User: The target is pyridoxamine 5'-phosphate oxidase from Streptomyces.

Target sequence: MNPNDGFRELGRQECLDRLGGAPIGRVVHTRNALPAVVPVNFGLDGESAVVLRTSADSELARSIDGVVVAFEADAVDAAAHSGWSVVVTGHALVVSDPAEHDHLIRTGPRSWVASPRDVFIRIASELVTGRELVGGRTLYGVELPL

Starting minibinder sequence: SETRRALRRNREQLEEGLRQLEADGNASEEMKEQVRVEIMLVALAEEHAERVTPKLLGFIDAQVEEMLREVAAELAS

Computed backbone of the complex, before any changes:
Amino acid sequence: MNPNDGFRELGRQECLDRLGGAPIGRVVHTRNALPAVVPVNFGLDGESAVVLRTSADSELARSIDGVVVAFEADAVDAAAHSGWSVVVTGHALVVSDPAEHDHLIRTGPRSWVASPRDVFIRIASELVTGRELVGGRTLYGVELPL
Amino acid sequence: SETRRALRRNREQLEEGLRQLEADGNASEEMKEQVRVEIMLVALAEEHAERVTPKLLGFIDAQVEEMLREVAAELAS
């Protein structure tokens, strides 16, 4: 890490705190030799998993069930020249237990898009990494180095 | 560390597999892309090896082993 580039590595809990405030992330997967970045609604299941909500007919659910994947979310505040990015790498499973599905319907992430049938995909938060761009503080002359 | 060495070995095996697929005129583009995505995932884990749990490493090892078997089958066809 370059001390003067304004980036700071985030610990696990800091990453999870950032994720809790964001409703949309993306999973990288491949179809027909094209990289696909699929935006999805998500939430956290405590500190143990990221839970995605998507259409039952989606390519995403079929592509990642049983697979170790990367999930990314970020936020940018352009006015403050700041933001963060978090990646969760872990084993993904489509939720198939009816009781767990019903629980997630009640308490899980909301879908911004109406769909007659939704599925939930649980990505274990096995590796949680992130970076933050800290703006503003390096622009103050009082804080500048000696 | 043992974890970093394991992940590096996984990545290097996948990279060699990709080179072989790219040299093979009959290898599918879908297989090549799946291997490329796996290389990227393993490289991310390698970069943060100190945070990779034995459980996650086990899943990655199994996934890489399966993919290498698929590569070998593709090349043998």
């Amino acid at each position: 890490m370059n001390p003067n580039d304004g980036f700071r590595e985030l610990g696990r809990q800091e990453c999870l705190d950032r994720l809790g405030g964001a409703p949309i992330g993306r999973v990288v997967h491949t179809r027909n030799a094209l990289p696909a970045v699929v935006p999805v609604n998500f939430g956290l299941d405590g500190e143990s998993a990221v839970v995605l909500r998507t259409s039952a007919d989606s390519e995403l659910a079929r592509s990642i069930d049983g697979v170790v994947v990367a999930f990314e979310a970020d936020a940018v505040d352009a006015a403050a020249h700041s933001g963060w990015s978090v990646v969760v790498t872990g084993h993904a499973l489509v939720v198939s237990d009816p009781a767990e599905h019903d629980h997630l319907i009640r308490t899980g992430p909301r879908s911004w898009v109406a769909s007659p049938r939704d599925v939930f995909i649980r990505i274990a938060s096995e590796l949680v990494t992130g970076r933050e761009l800290v703006g503003g503080r390096t622009l103050y002359g009082v804080e500048l180095p000696l | 560390s043992e974890t970093r060495r394991a992940l590096r070995r996984n990545r290097e095996q996948l990279e060699e597999g990709l080179r072989q697929l790219e040299a093979d005129g009959n290898a599918s583009e879908e297989m090549k892309e799946q291997v490329r995505v796996e290389i990227m995932l393993v490289a991310l884990a390698e970069e943060h090896a100190e945070r990779v749990t034995p459980k996650l490493l086990g899943f990655i090892d199994a996934q890489v082993e399966e993919m290498l078997r698929e590569v070998a089958a593709e090349l043998a066809s």

Expert: All the structures and effects described here come from prediction rather than measurement, so real binding may differ.

User: Does F59->Q, in the binder's third helix, favour binding or disfavour it?

Expert: It is predicted to favour it. Glutamine lies against target H91, as phenylalanine does, and a polar amide may suit that histidine better. Elsewhere, binder E33 trades target A33 for P35, and binder L44 meets target V87. This mutant becomes the working design.

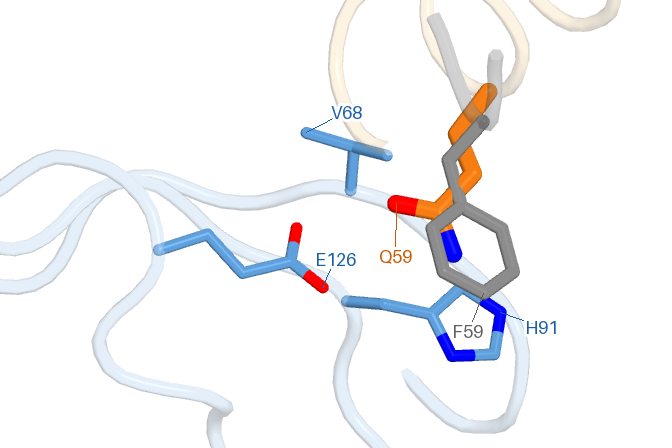
F59->Q near target V68, H91 and E126, with the old side chain in gray, the new one in orange and target residues in blue. In every panel, a dashed line is a polar contact in that particular model; the text goes by what most predictions agree on, which may be fewer bonds.

User: Does Q59->R improve complementarity with the target?

Expert: Yes, predicted binding improves. Arginine keeps the contact with target H91 and adds a hydrogen bond to it, packing against V68 and a salt bridge to E126, which binder K55 gives up. Its length and positive tip probably suit a site with both nonpolar and acidic parts. R59 is carried forward.

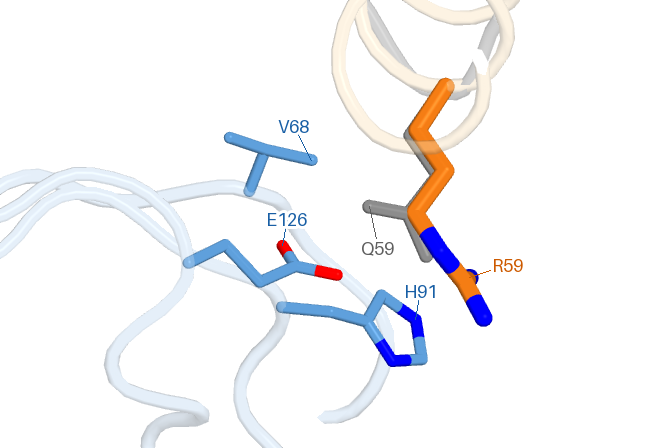
Q59->R with target V68, H91 and E126.

User: Is Q34->S, in the second helix, affinity-enhancing, affinity-reducing or neutral?

Expert: Neutral, by prediction. Glutamine rests on target T30, while the shorter serine hardly reaches it. Binder E30 now packs there, which may compensate, and binder L41 meets target T89. The working design keeps Q34.

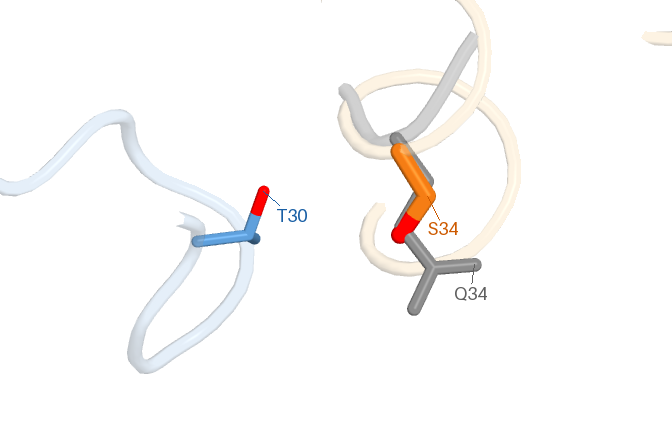
Q34->S beside target T30.

User: Does V52->F, in the loop between the second and third helices, reduce the binder's hold on the target?

Expert: Yes, the predicted hold is much weaker. Valine packs against target L127, but the mutant has no reliable docked structure from which to read new contacts. The large ring may crowd the site or disturb the loop. V52 stays.

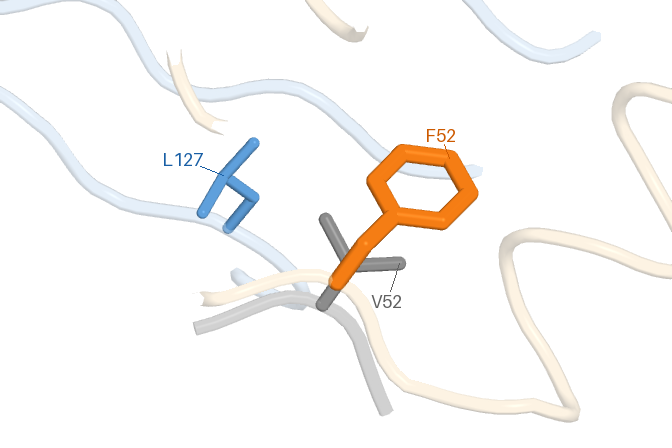
V52->F beside target L127.

User: State whether Q63->F, in the third helix, is favourable or unfavourable for binding.

Expert: Strongly unfavourable, as computed. Glutamine packs on target V68 and hydrogen-bonds to its backbone, which phenylalanine's side chain cannot do. That bond may help position the helix, though the mutant's placement is too uncertain to tell. Q63 is retained.

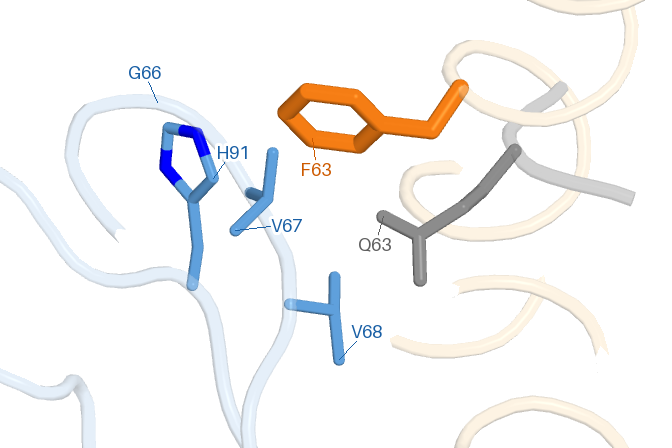
Q63->F with target G66, V67, V68 and H91.

User: How does E30->I, in the second helix, change affinity?

Expert: It is expected to lower it sharply. Glutamate hydrogen-bonds to target T30 and the backbone of A33, and also packs on A33. Isoleucine keeps only the packing. Binder E33 also leaves target T30, while binder L41 gains target T89. With several contacts shifting, the lost bonds need not be the cause. The substitution is dropped.

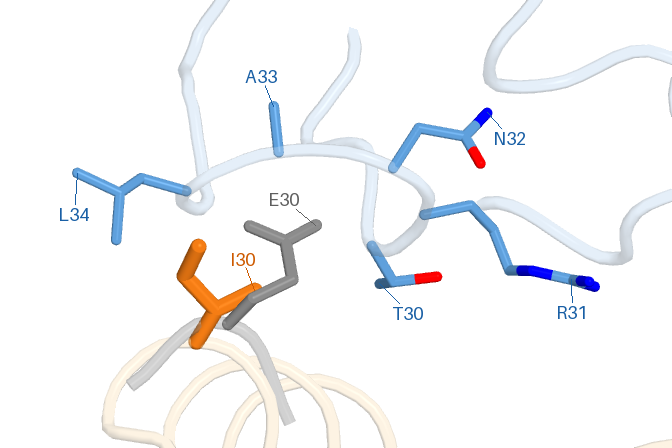
E30->I with target T30, R31, N32, A33 and L34.

User: Does E33->D, in the same helix, favour binding or disfavour it?

Expert: The prediction disfavours it. Glutamate lies across target T30, L34 and P35, whereas aspartate only grazes T30. The charge is the same, so reach is probably what matters, and a new contact between binder L56 and target V68 does not make up for it. E33 stays.

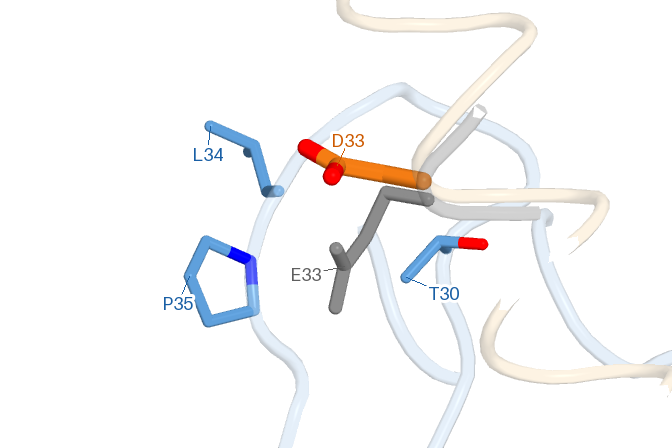
E33->D with target T30, L34 and P35.

User: Does L44->H, further along the second helix, make the interface more complementary?

Expert: Yes, modelled binding improves. Histidine preserves leucine's packing on target V87 and adds a hydrogen bond to T129. A ring with polar nitrogens plausibly suits a strand surface where valine and threonine sit together. H44 joins R59 in the working design.

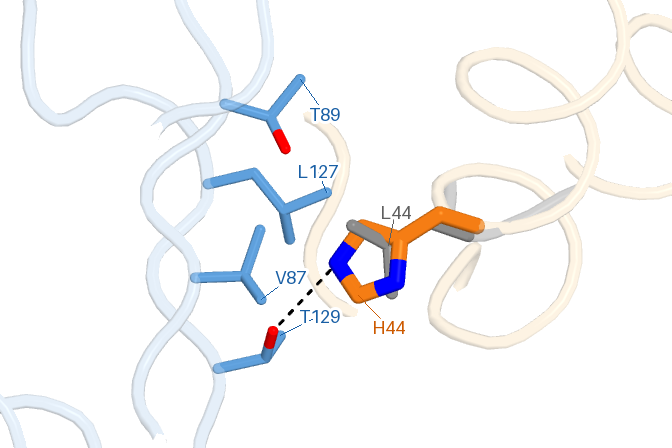
L44->H with target V87, T89, L127 and T129.

User: Classify E30->P as affinity-enhancing, affinity-reducing or neutral.

Expert: It is predicted to be neutral. Proline still packs on target A33 but loses glutamate's hydrogen bond to that backbone, and binder R59 loses its salt bridge to target E126. Neither proline nor isoleucine makes glutamate's bonds, so the contacts do not explain why only isoleucine is costly. The working design keeps E30.

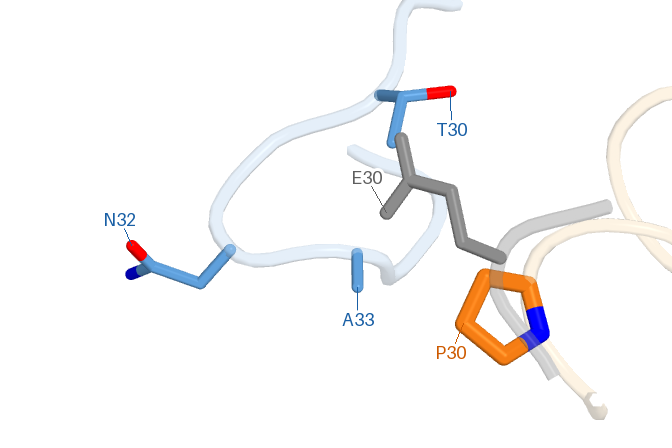
E30->P with target T30, N32 and A33.

User: Does Q63->L loosen the binder's hold?

Expert: Yes, the expected hold is greatly reduced, and no dependable pose emerges. Leucine is close to glutamine in size but cannot hydrogen-bond to the backbone of target V68, which suggests that phenylalanine's bulk is not the whole problem. Q63 remains.

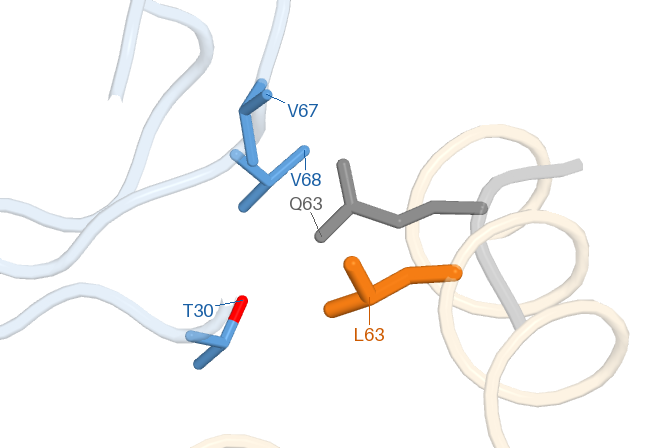
Q63->L with target T30, V67 and V68.

User: Is R59->H favourable or unfavourable for binding?

Expert: Unfavourable, according to the prediction. Histidine still packs on target V68 and H91, but the hydrogen bond to H91 and the salt bridge to E126 are gone. Being shorter and mostly uncharged, it is probably a poorer partner for this site. R59 stays.

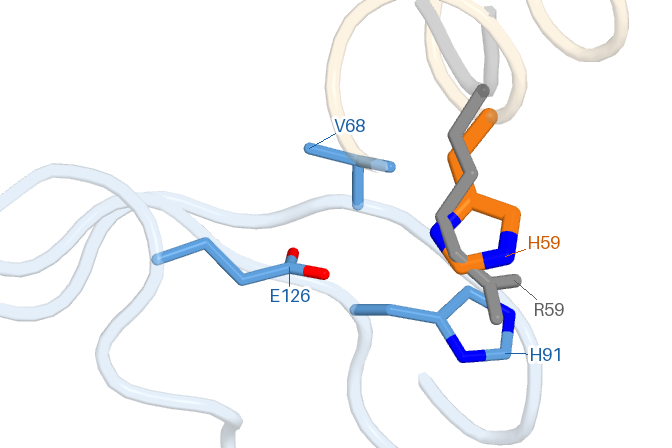
R59->H with target V68, H91 and E126.

User: What does Q63->A do to affinity?

Expert: It lowers predicted affinity severely, and the binder again cannot be placed with confidence. Alanine lacks glutamine's reach toward target V68 and its amide for bonding to the backbone. With large, medium and small nonpolar replacements all faring badly, the amide is the likely requirement. The substitution is discarded.

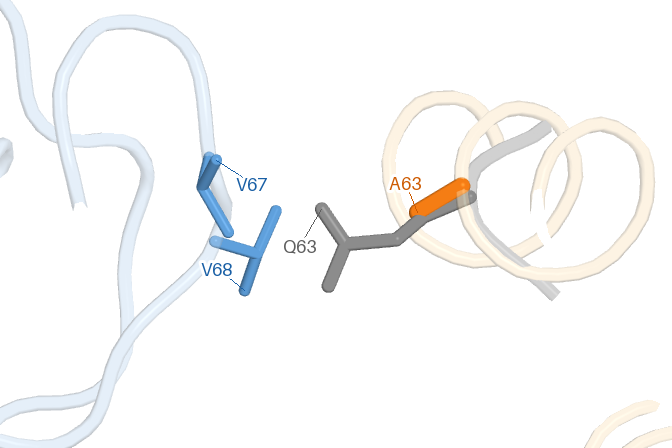
Q63->A with target V67 and V68.

User: Does L41->N, in the second helix, favour or disfavour binding?

Expert: It heavily disfavours it in the prediction. Leucine packs on target V68 and V69, while asparagine only brushes those residues and A70. A polar amide is probably a poor match for this hydrophobic stretch of strand, even though binder M40 picks up target V28. L41 is kept.

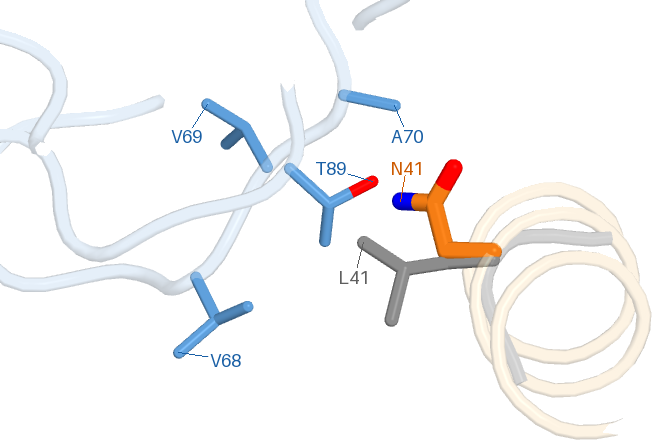
L41->N with target V68, V69, A70 and T89.

User: Does R59->T improve the fit to the target?

Expert: No, computed binding worsens greatly. Threonine touches only target V68, losing both H91 and E126, probably because it is too short. Binder K55 takes over the salt bridge to target E126 and binder R51 meets target E9, while binder V37 loses target V28. The working design keeps R59.

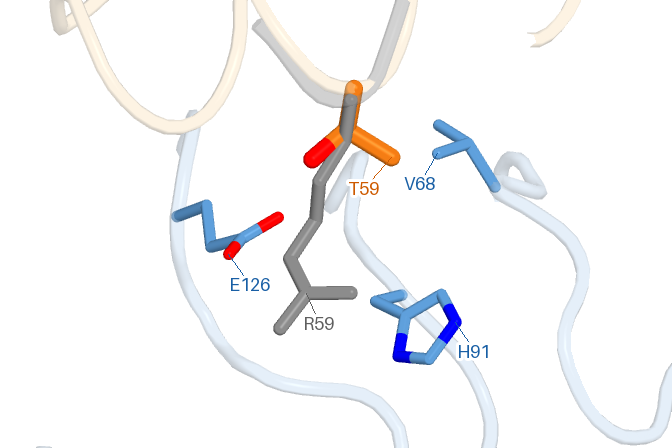
R59->T with target V68, H91 and E126.

User: Would you class R59->K as affinity-enhancing, affinity-reducing or neutral?

Expert: Neutral, as modelled. Lysine retains the packing on target H91 and the salt bridge to E126, without arginine's V68 contact or hydrogen bond to H91. Length and positive charge therefore seem to matter more than those extras. With no clear gain, R59 stays.

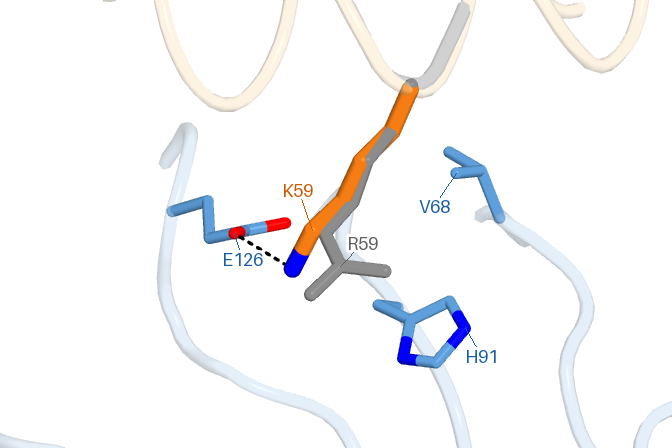
R59->K with target V68, H91 and E126.

User: Does A45->V, in the second helix, weaken the hold on the target?

Expert: No, the predicted hold becomes firmer. Alanine scarcely reaches target L127, whereas valine packs against it, probably filling a small hydrophobic gap. Binder L41 also gains target A70. Binder H44 loses its hydrogen bond to target T129, so that bond appears dispensable here. V45 enters the working design.

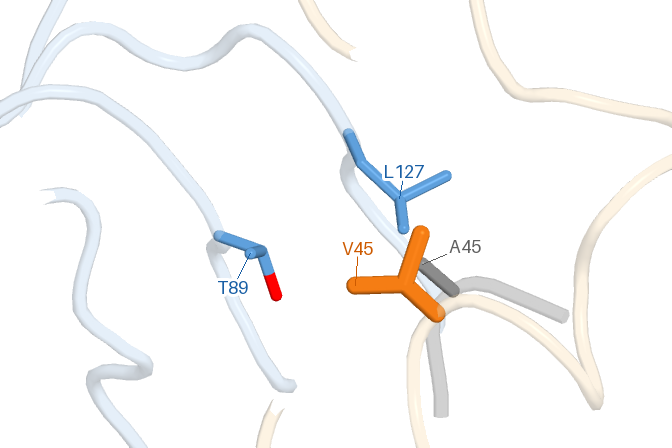
A45->V with target T89 and L127.

User: With H44 and V45 in place, is Q63->F favourable or unfavourable?

Expert: It is predicted to be strongly unfavourable. This time phenylalanine does pack on target V68, but without glutamine's backbone hydrogen bond, so packing alone seems insufficient. Target T30 also loses its hydrogen bond with binder E30 and its contact with binder V37. Q63 stays.

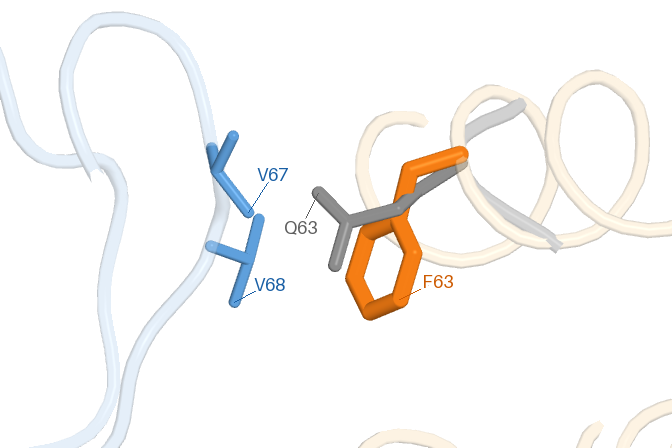
Q63->F with target V67 and V68.

User: How does V37->I, in the second helix, affect affinity?

Expert: Predicted affinity is about unchanged. Isoleucine keeps valine's packing on target V28 and T30 and also reaches H29. The site seems to have room for the extra carbon without rewarding it. The working design keeps V37.

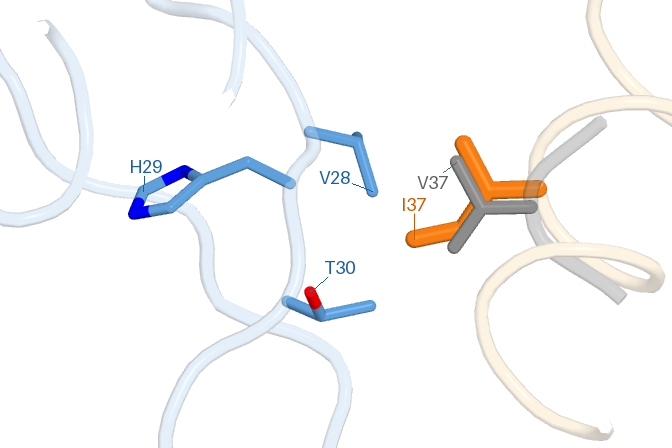
V37->I with target V28, H29 and T30.

User: Does R59->V favour binding or disfavour it?

Expert: It is expected to disfavour it strongly. Like threonine, valine contacts only target V68 and misses H91 and E126, so short branched side chains seem unsuitable whether polar or not. Binder K55 again pairs with target E126 without rescuing the mutant, and binder V37 loses target T30. R59 is retained.

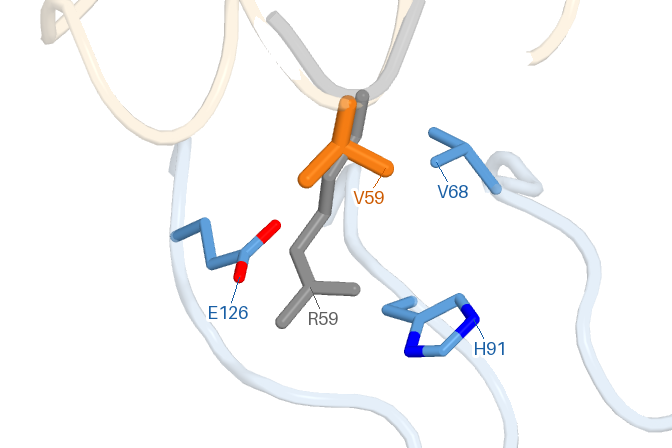
R59->V with target V68, H91 and E126.

User: Which design is best overall, and what does this target want from a binder?

Expert: The best carries L44->H, A45->V and F59->R. It has a confidently modelled interface and is predicted to bind far better than the starting design.

Final sequence: SETRRALRRNREQLEEGLRQLEADGNASEEMKEQVRVEIMLVAHVEEHAERVTPKLLGRIDAQVEEMLREVAAELAS

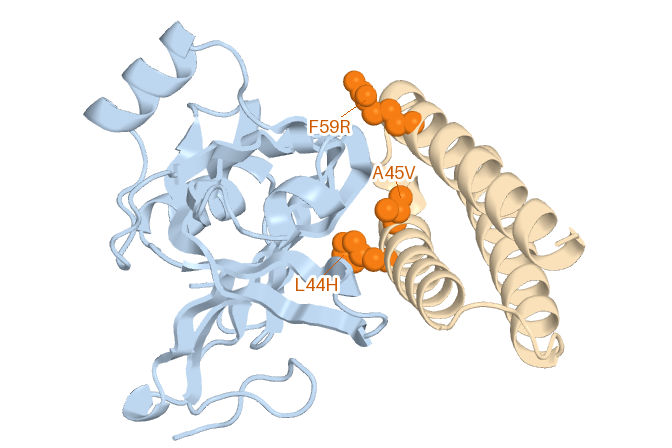
The final complex, with the target in pale blue, the binder in pale orange and side chains that differ from the start as orange spheres.

The predictions favour the binder's second and third helices lying against a mostly strand-built, largely hydrophobic surface, with polar groups at specific points. On the third helix, they favour glutamine at 63, bonded to the backbone of target V68, and a long, positive arginine or lysine at 59, reaching target H91 and E126.

On the second helix, they favour leucine at 41 against target V68, V69 and A70, histidine at 44 on V87, and valine at 45 on L127. Glutamate at 33 has the length to reach target L34 and P35, and either valine or isoleucine at 37 covers V28 and T30. Binder H48 and L56 also pack around target L127, though no substitution tests them. Binder position 34 tolerates serine, and position 30 accepts glutamate or proline.

The predictions argue against nonpolar replacements at binder position 63, histidine and especially short branched residues at 59, asparagine at 41, aspartate at 33, isoleucine at 30 and a bulky phenylalanine in the loop at 52.